Designing a minibinder for a Shewanella DUF952 domain-containing protein

Target sequence: MNHLYRVVPKEDWVEAERCGRVPRCQADKRRGRVHLNELKDVELVANRWFSVEEEPVVLEIDVSGMAKYLRWEERTEEPLGIWPNLYVEGVPVENVVRVFALDAGSDDEGAVSFRIGKTLSEASVF

Starting minibinder: QVVLDPDEIRDYFNEQHPLNRIRRVEVTPRYLRDEDGREYFEIRLFYEDGRDPTFRAYYRGGDNYLEDVDNAYEDARSQ

Predicted structure:
Amino acid sequence: MNHLYRVVPKEDWVEAERCGRVPRCQADKRRGRVHLNELKDVELVANRWFSVEEEPVVLEIDVSGMAKYLRWEERTEEPLGIWPNLYVEGVPVENVVRVFALDAGSDDEGAVSFRIGKTLSEASVF
Amino acid sequence: QVVLDPDEIRDYFNEQHPLNRIRRVEVTPRYLRDEDGREYFEIRLFYEDGRDPTFRAYYRGGDNYLEDVDNAYEDARSQ
């Protein structure tokens, strides 16, 4: 498996397209790396931490050429476990192979509920 | 013993993170202990949009606990 994921505000993806790298958030800058997720955790992250106003999207990232910068590290805070961190200044745009929408709906209690939606952009597979 | 003020945290977070508006904050009144014996506060954020996530702030004391809590929040959000 060579794909990892990151939920970002739409403005970060717009910045990435302009400048060639996905900007790091303040936590990632402070720690000197980019925290990534496996696909199974993406909707949880979006639903816990992102608002509709941020217009979050999901970046699918090919890390196969970046193995020497990728470390699976134990978190010191919840949720505990071993999580992938990529030790780069920012994910290069060319490593983002798909961008998914996050579709905002409502759960049973009326709160916003994101689900992974359609592909917004996709790199050529040739 | 450090006591965290949930209203101060709410006001600080609303200033720092205006796209994620918080209605209310709950904080444990004292340190809890994890499986390894490390002490933390558990903080629950009640967003105006209905989200209510929790995170752990491993706090060592100090003069600016709001910055430490915000760093813990940013770490949790960057997962």

All structures and changes in binding described here are predictions, not measurements.

Trial 1. Problem: How does the starting binder respond to N20P+D49Y+Y58R+A76K? Solution: The set is predicted to weaken binding greatly, and no reliable pose emerges. Proline cannot reproduce binder Asn20's side-chain hydrogen bond to target Glu54, and lysine may crowd the spot where binder Ala76 meets target Trp49.

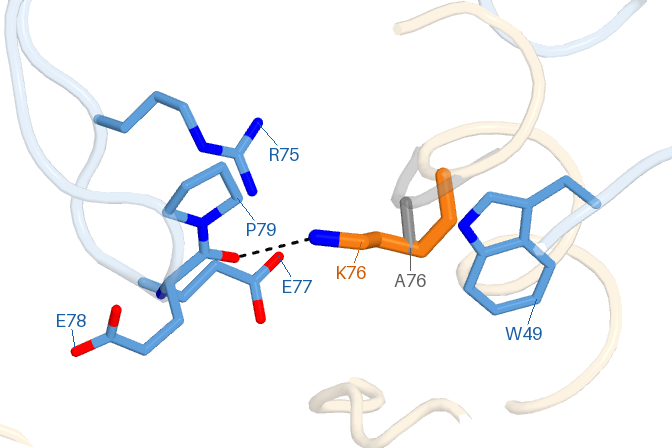
A76K near target Trp49, Arg75 and Glu77, with the old side chain gray, the new one orange and target residues blue. The close-ups each come from a single predicted structure, whose polar contacts are dashed; the text goes by what most predictions agree on, which may be fewer bonds.

Trial 2. Problem: What follows from N20V+L45D+A72L+A76V? Solution: The variant ranks far worse, with its placement uncertain. Valine also lacks a polar group for target Glu54. Binder Leu45 makes no lasting target contact, but a charge in its strand could destabilize the fold.

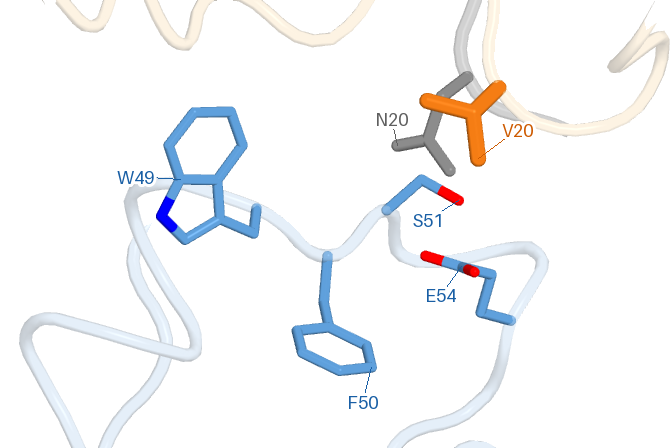
N20V, overlaid on the earlier pose, near target Ser51 and Glu54.

Trial 3. Problem: What does F55V+A72K+E74D+D75S do? Solution: It is expected to reduce affinity sharply, leaving no dependable model of the complex. Serine cannot replace binder Asp75's salt bridges to target Arg30 and Arg31, and valine offers target Trp49 less surface than binder Phe55 does. Either could contribute.

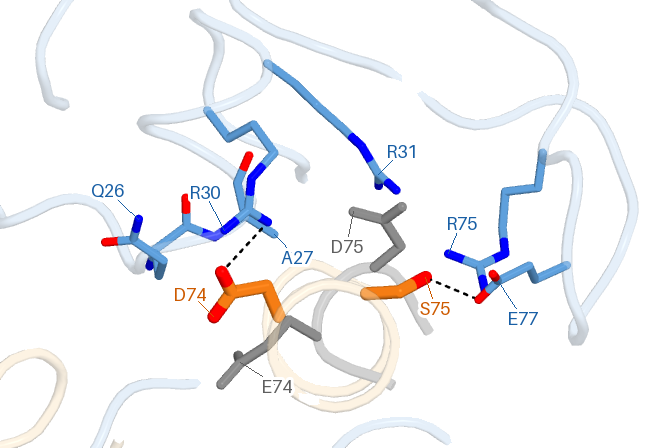
D75S and E74D near target Ala27, Arg30 and Arg31.

Trial 4. Problem: How does D49L+F55T+S78R fare? Solution: It ranks far worse and finds no convincing pose. The binder again loses the Phe55 ring beside target Trp49. Binder Ser78 bonds to target His35 through its backbone, and an arginine there may be repelled by nearby target arginines.

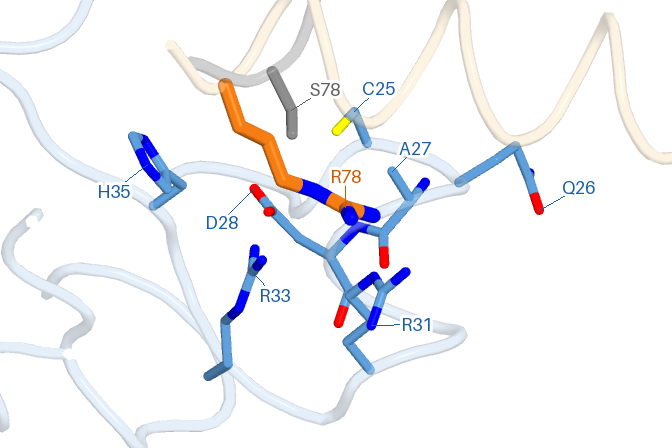
S78R, overlaid on the earlier pose, near target Arg31, Arg33 and His35.

Trial 5. Problem: What is the effect of D36N+D70N+S78A? Solution: It is predicted to boost binding and becomes the incumbent. Binder positions 36 and 70 make no lasting target contact, and Ala78 only grazes target His35 and its neighbors, without serine's backbone bond. Binder Arg51 gains contact with target Phe50, but the contacts do not clearly explain the improvement.

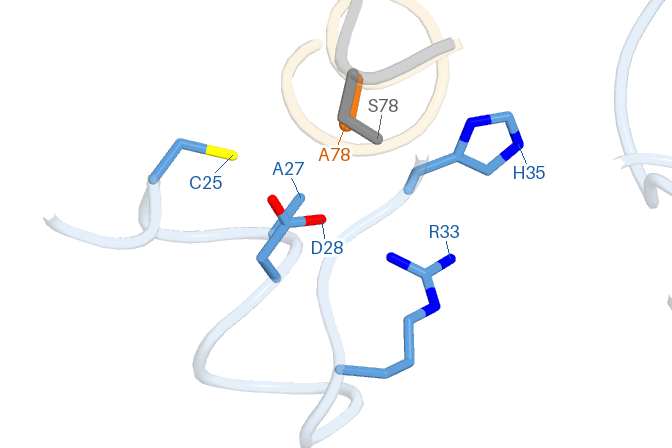
S78A near target Cys25, Ala27, Asp28 and His35.

Trial 6. Problem: How does N20S+P53D+D75W+Q79E compare with the incumbent? Solution: It is predicted to be very harmful, and the pose is unresolved. Tryptophan removes the charge that pairs binder Asp75 with target Arg30 and Arg31. Aspartate also puts a charge where binder Pro53 rests against target Arg48 and Trp49, which may be costly to bury.

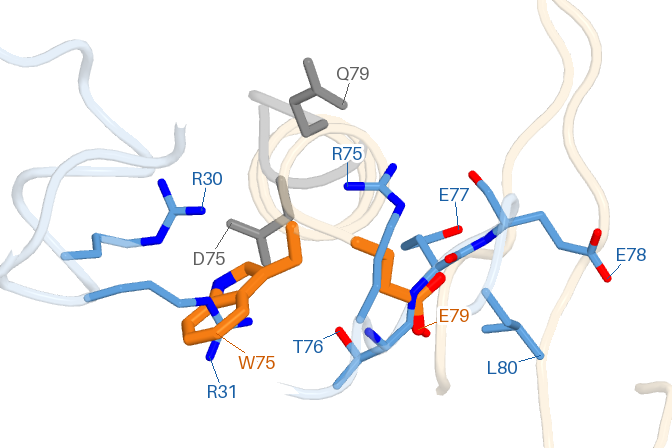
Q79E and D75W, overlaid on the earlier pose, near target Arg30, Arg31 and Arg75.

Trial 7. Problem: What comes of N20Y+Y47R+T54S? Solution: The variant ranks far worse. Binder Tyr20 trades asparagine's bond to target Glu54 for one to the target Arg48 backbone and contact with target Trp49. Binder Arg47 bonds to the backbone of target Arg48 and Phe50, while binder Arg51 loses its bonds to target Trp49 and Phe50. This exchange does not readily explain so large a drop.

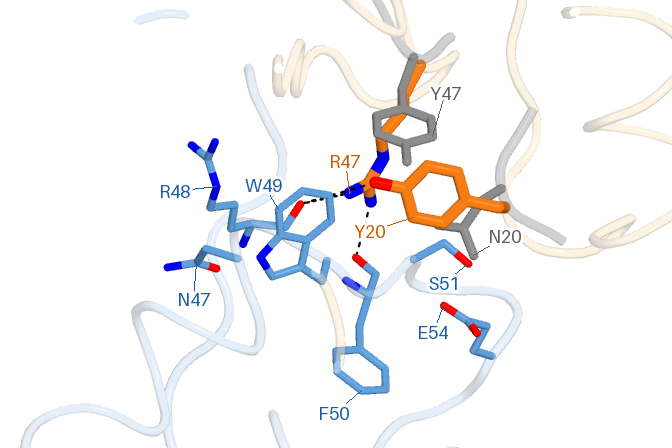
N20Y and Y47R near target Arg48, Trp49 and Phe50.

Trial 8. Problem: And N20Y+E35A+Y47R+P53A? Solution: This set is predicted to strengthen binding and is carried forward. Binder Tyr20 behaves as in trial 7, and Arg47 now bonds to the backbone of target Asn47 and Phe50. Binder Ala53 keeps proline's contacts, Ala35 stays off the interface, and Arg51 reaches the target Val112 backbone. Since trial 7 shares two of these changes, their value appears to depend on context.

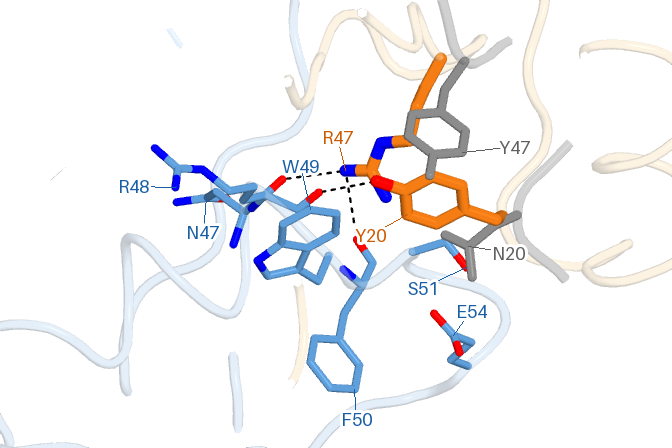
N20Y and Y47R near target Asn47, Arg48, Trp49 and Phe50.

Trial 9. Problem: What happens with R47I+R77M+Q79E? Solution: It is predicted to diminish binding severely, with no trustworthy pose. Isoleucine cannot donate binder Arg47's hydrogen bonds to the target backbone, and methionine removes the polar tip of binder Arg77 beside target Trp49. Glutamate at binder position 79 may be repelled by target Glu77.

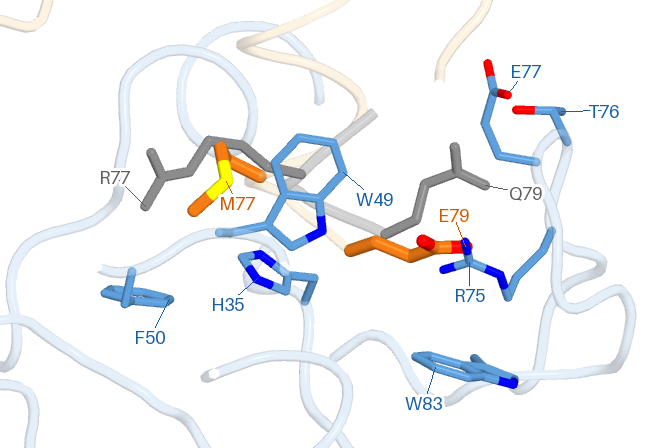
Q79E and R77M, overlaid on the earlier pose, near target Trp49, Thr76 and Glu77.

Trial 10. Problem: Where does R47L+D52E+F55Y rank? Solution: It ranks far worse. Binder Tyr55 gains contact with target Trp49, but Leu47 and Glu52 make no lasting target contact. Losing arginine's bonds to the backbone of target Asn47 and Phe50 is a plausible cause, since leucine has no side-chain donor.

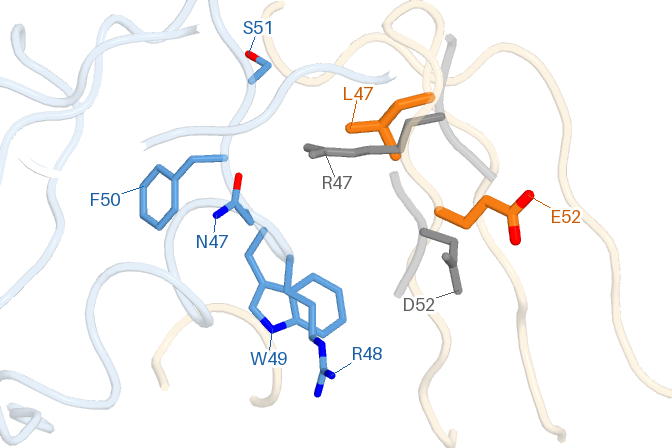
R47L and D52E near target Asn47, Arg48 and Phe50.

Trial 11. Problem: What does G50Q+N71D+D75Y+R77K bring? Solution: It is expected to reduce affinity greatly, and the binder cannot be placed reliably. Tyrosine removes the acid facing target Arg30 and Arg31, and aspartate at binder position 71 apparently does not compensate. Lysine keeps binder Arg77's charge but lacks its flat, multi-donor tip.

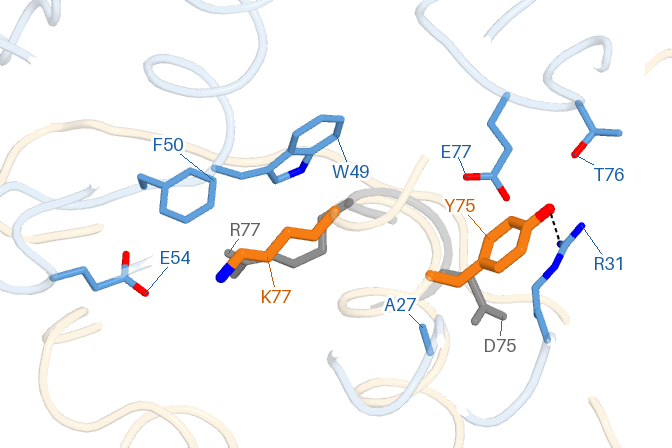
D75Y and R77K near target Arg31, Trp49 and Phe50.

Trial 12. Problem: How does F55L+E74W+R77Y+A78E perform? Solution: It is predicted to be harmless but no better, so the incumbent stays. The pose shifts. Binder Trp74 lies against target Gln26, Ala27 and Arg30, Tyr77 keeps contact with target Trp49, and Glu78 forms a salt bridge with target Arg75. These may offset lost hydrogen bonds, including binder Leu19's to target Ser51.

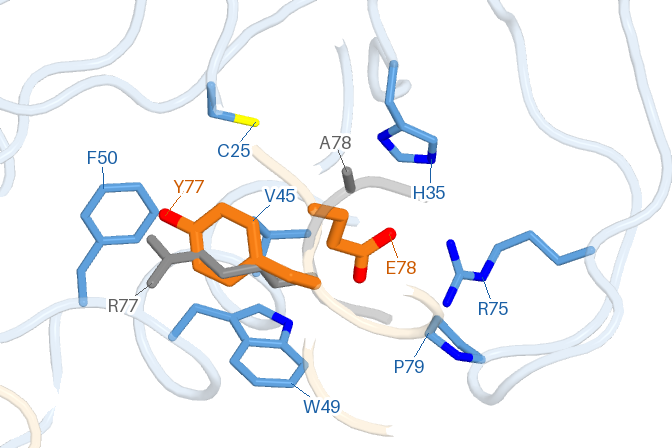
A78E and R77Y near target His35, Trp49 and Arg75.

Trial 13. Problem: What results from Y20L+D49Y+A53R? Solution: The set is predicted to weaken binding greatly. Binder Arg53 bonds to the backbone of target Trp49 and Phe50, but Leu20 loses tyrosine's hold on target Arg48 and Trp49. Binder Tyr49 loses aspartate's backbone pairing with target Val112, and Leu19 releases target Ser51. The losses probably outweigh the new bonds.

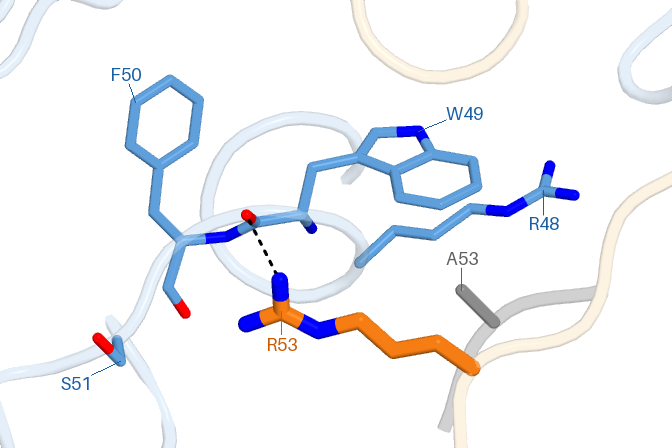
A53R near target Arg48, Trp49 and Phe50.

Trial 14. Problem: What is the outcome of D49F+R56N+A78N+Q79L? Solution: It ranks worse. Binder Phe49 retains the backbone pairing with target Val112, and Asn78 bonds to target Asp28, Arg31 and Arg33. However, binder Asn56 loses arginine's contact with target Glu77, and Leu79 exchanges glutamine's bonds to target Thr76 for nonpolar contacts. Binder Asp75 also ends up near target Glu77, where like charges may repel.

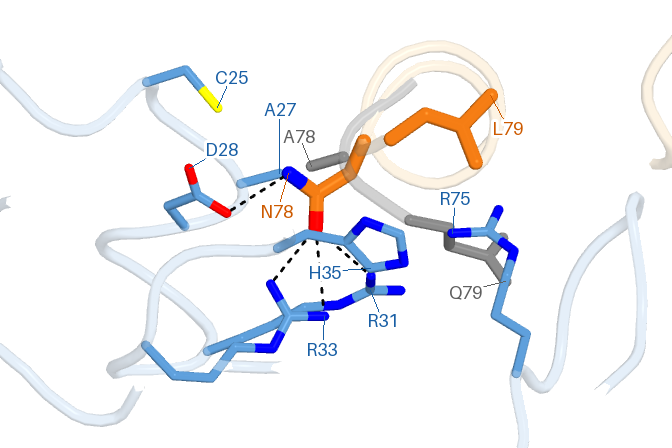
Q79L and A78N near target Asp28, Arg31, Arg33 and Arg75.

Trial 15. Problem: How about D49F+R51L+Y73E+Q79M? Solution: This is predicted to be very harmful and yields no credible pose. Glutamate replaces the binder Tyr73 ring that lies against target Trp49, probably a poor match for an aromatic surface. Leucine and methionine also lack the donors that binder Arg51 and Gln79 offer target Val112 and Thr76.

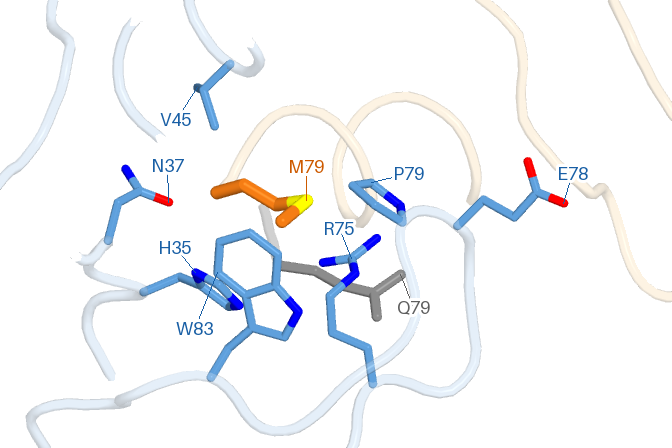
Q79M near target His35, Arg75 and Trp83.

Trial 16. Problem: What does R47Y+N71E+A78Y change? Solution: It is predicted to diminish binding sharply. Binder Glu71 gains a salt bridge with target Arg30, and Tyr78 moves from alanine's site at target His35 toward target Arg6, Cys25 and Phe50. Binder Tyr47 abandons arginine's partners for target Trp49, while binder Tyr20 loses that residue, suggesting the two rings compete.

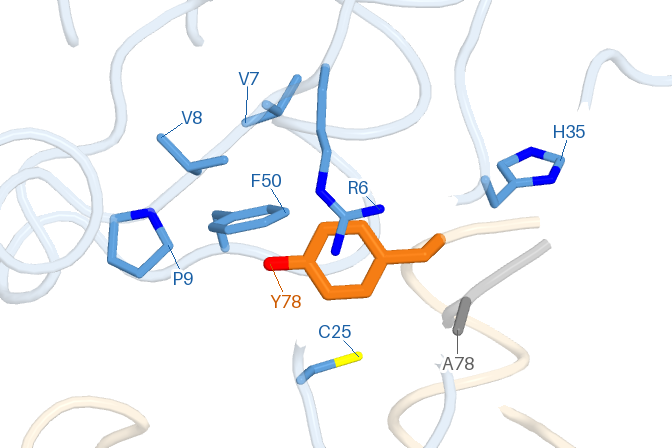
A78Y near target Arg6, Cys25 and Phe50.

Trial 17. Problem: How does R51Y+Y73W+Q79A turn out? Solution: It ranks far worse. Binder Trp73 still touches target Trp49, and Tyr51 bonds to target Asp107 instead of Val112. Binder Ala79 cannot make glutamine's bonds to target Thr76, and binder Arg56 and Ala76 lose contact with target Glu77. A looser grip on that target loop may explain the fall.

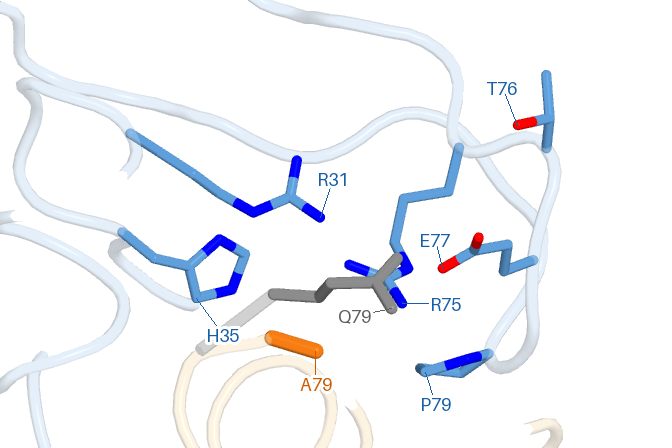
Q79A near target His35, Arg75, Thr76 and Pro79.

Trial 18. Problem: What follows from L19A+G50K+D75G+Q79P? Solution: The set is expected to reduce affinity steeply, and no pose is well supported. Alanine trims binder Leu19's surface against target Glu53 and Glu54. Glycine removes binder Asp75's salt bridges and may loosen its helix, while proline lacks binder Gln79's hydrogen-bond donors.

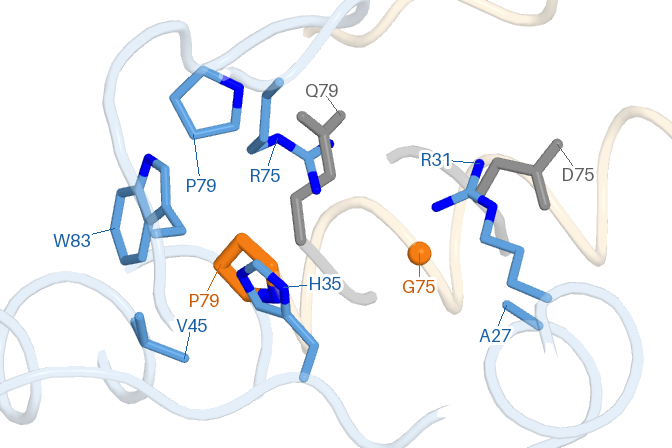
Q79P and D75G near target Arg31, His35 and Arg75.

Trial 19. Problem: What is the effect of E42L+D52E+T54S+R60Q? Solution: It is expected to enhance affinity and becomes the incumbent. Binder Leu42 and Gln60 stay off the interface, while Glu52 and Ser54 only brush the target. Binder Arg47 adds a bond to the target Arg48 backbone, and Asp75 loses target Arg31. The contacts leave the gain largely unexplained, but D52E and T54S, both seen in losing sets, are tolerated here.

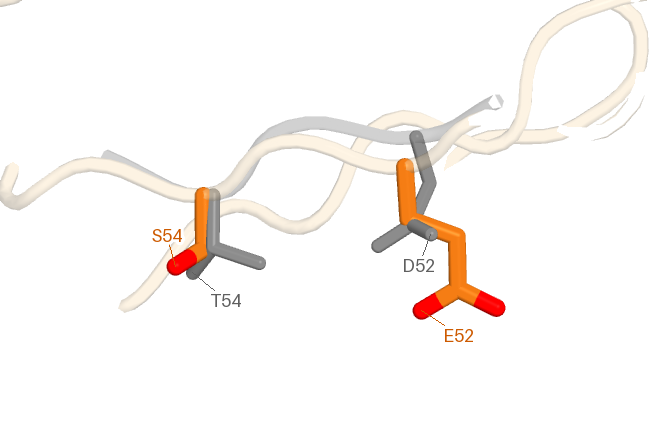
T54S and D52E, with no target residue close enough to be drawn.

The best design combines the changes from trials 5, 8 and 19. It ranks far better than the start, and its interface is predicted with confidence.

Final minibinder: QVVLDPDEIRDYFNEQHPLYRIRRVEVTPRYLRDANGREYFLIRLFREDGREASFRAYYQGGDNYLEDVNNAYEDARAQ

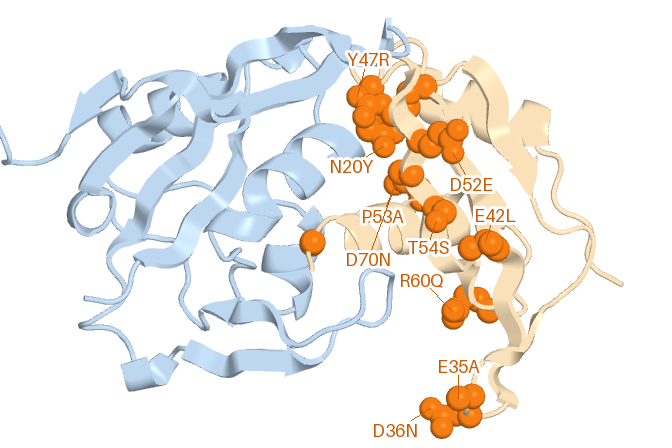
The final complex, with the target pale blue, the binder pale orange and side chains that differ from the start as orange spheres.

The predictions favor a binder that surrounds target Trp49 with rings at positions 20 and 73, small side chains at 53 and 76, and arginine at 77, where tyrosine is tolerated in one set. They also favor hydrogen bonds to the exposed target backbone. Binder Arg47 reaches target Asn47, Arg48 and Phe50, Leu19 holds target Ser51, and Asp49 and Arg51 hold target Val112.

Around this center, the favored design pairs binder Asp75 with target Arg30 and binder Arg51 with target Asp107. Binder Arg56 and Gln79 hold the target loop from Arg75 to Glu77, and a small Ala78 fits beside target His35.

The predictions argue against removing the acid at binder position 75, enlarging Ala76, or replacing Arg47, Arg51 or Gln79 with nonpolar or aromatic side chains. New contacts often fail to make up for lost ones. Because every trial combines several changes, these preferences are inferences, and no single change is tested alone.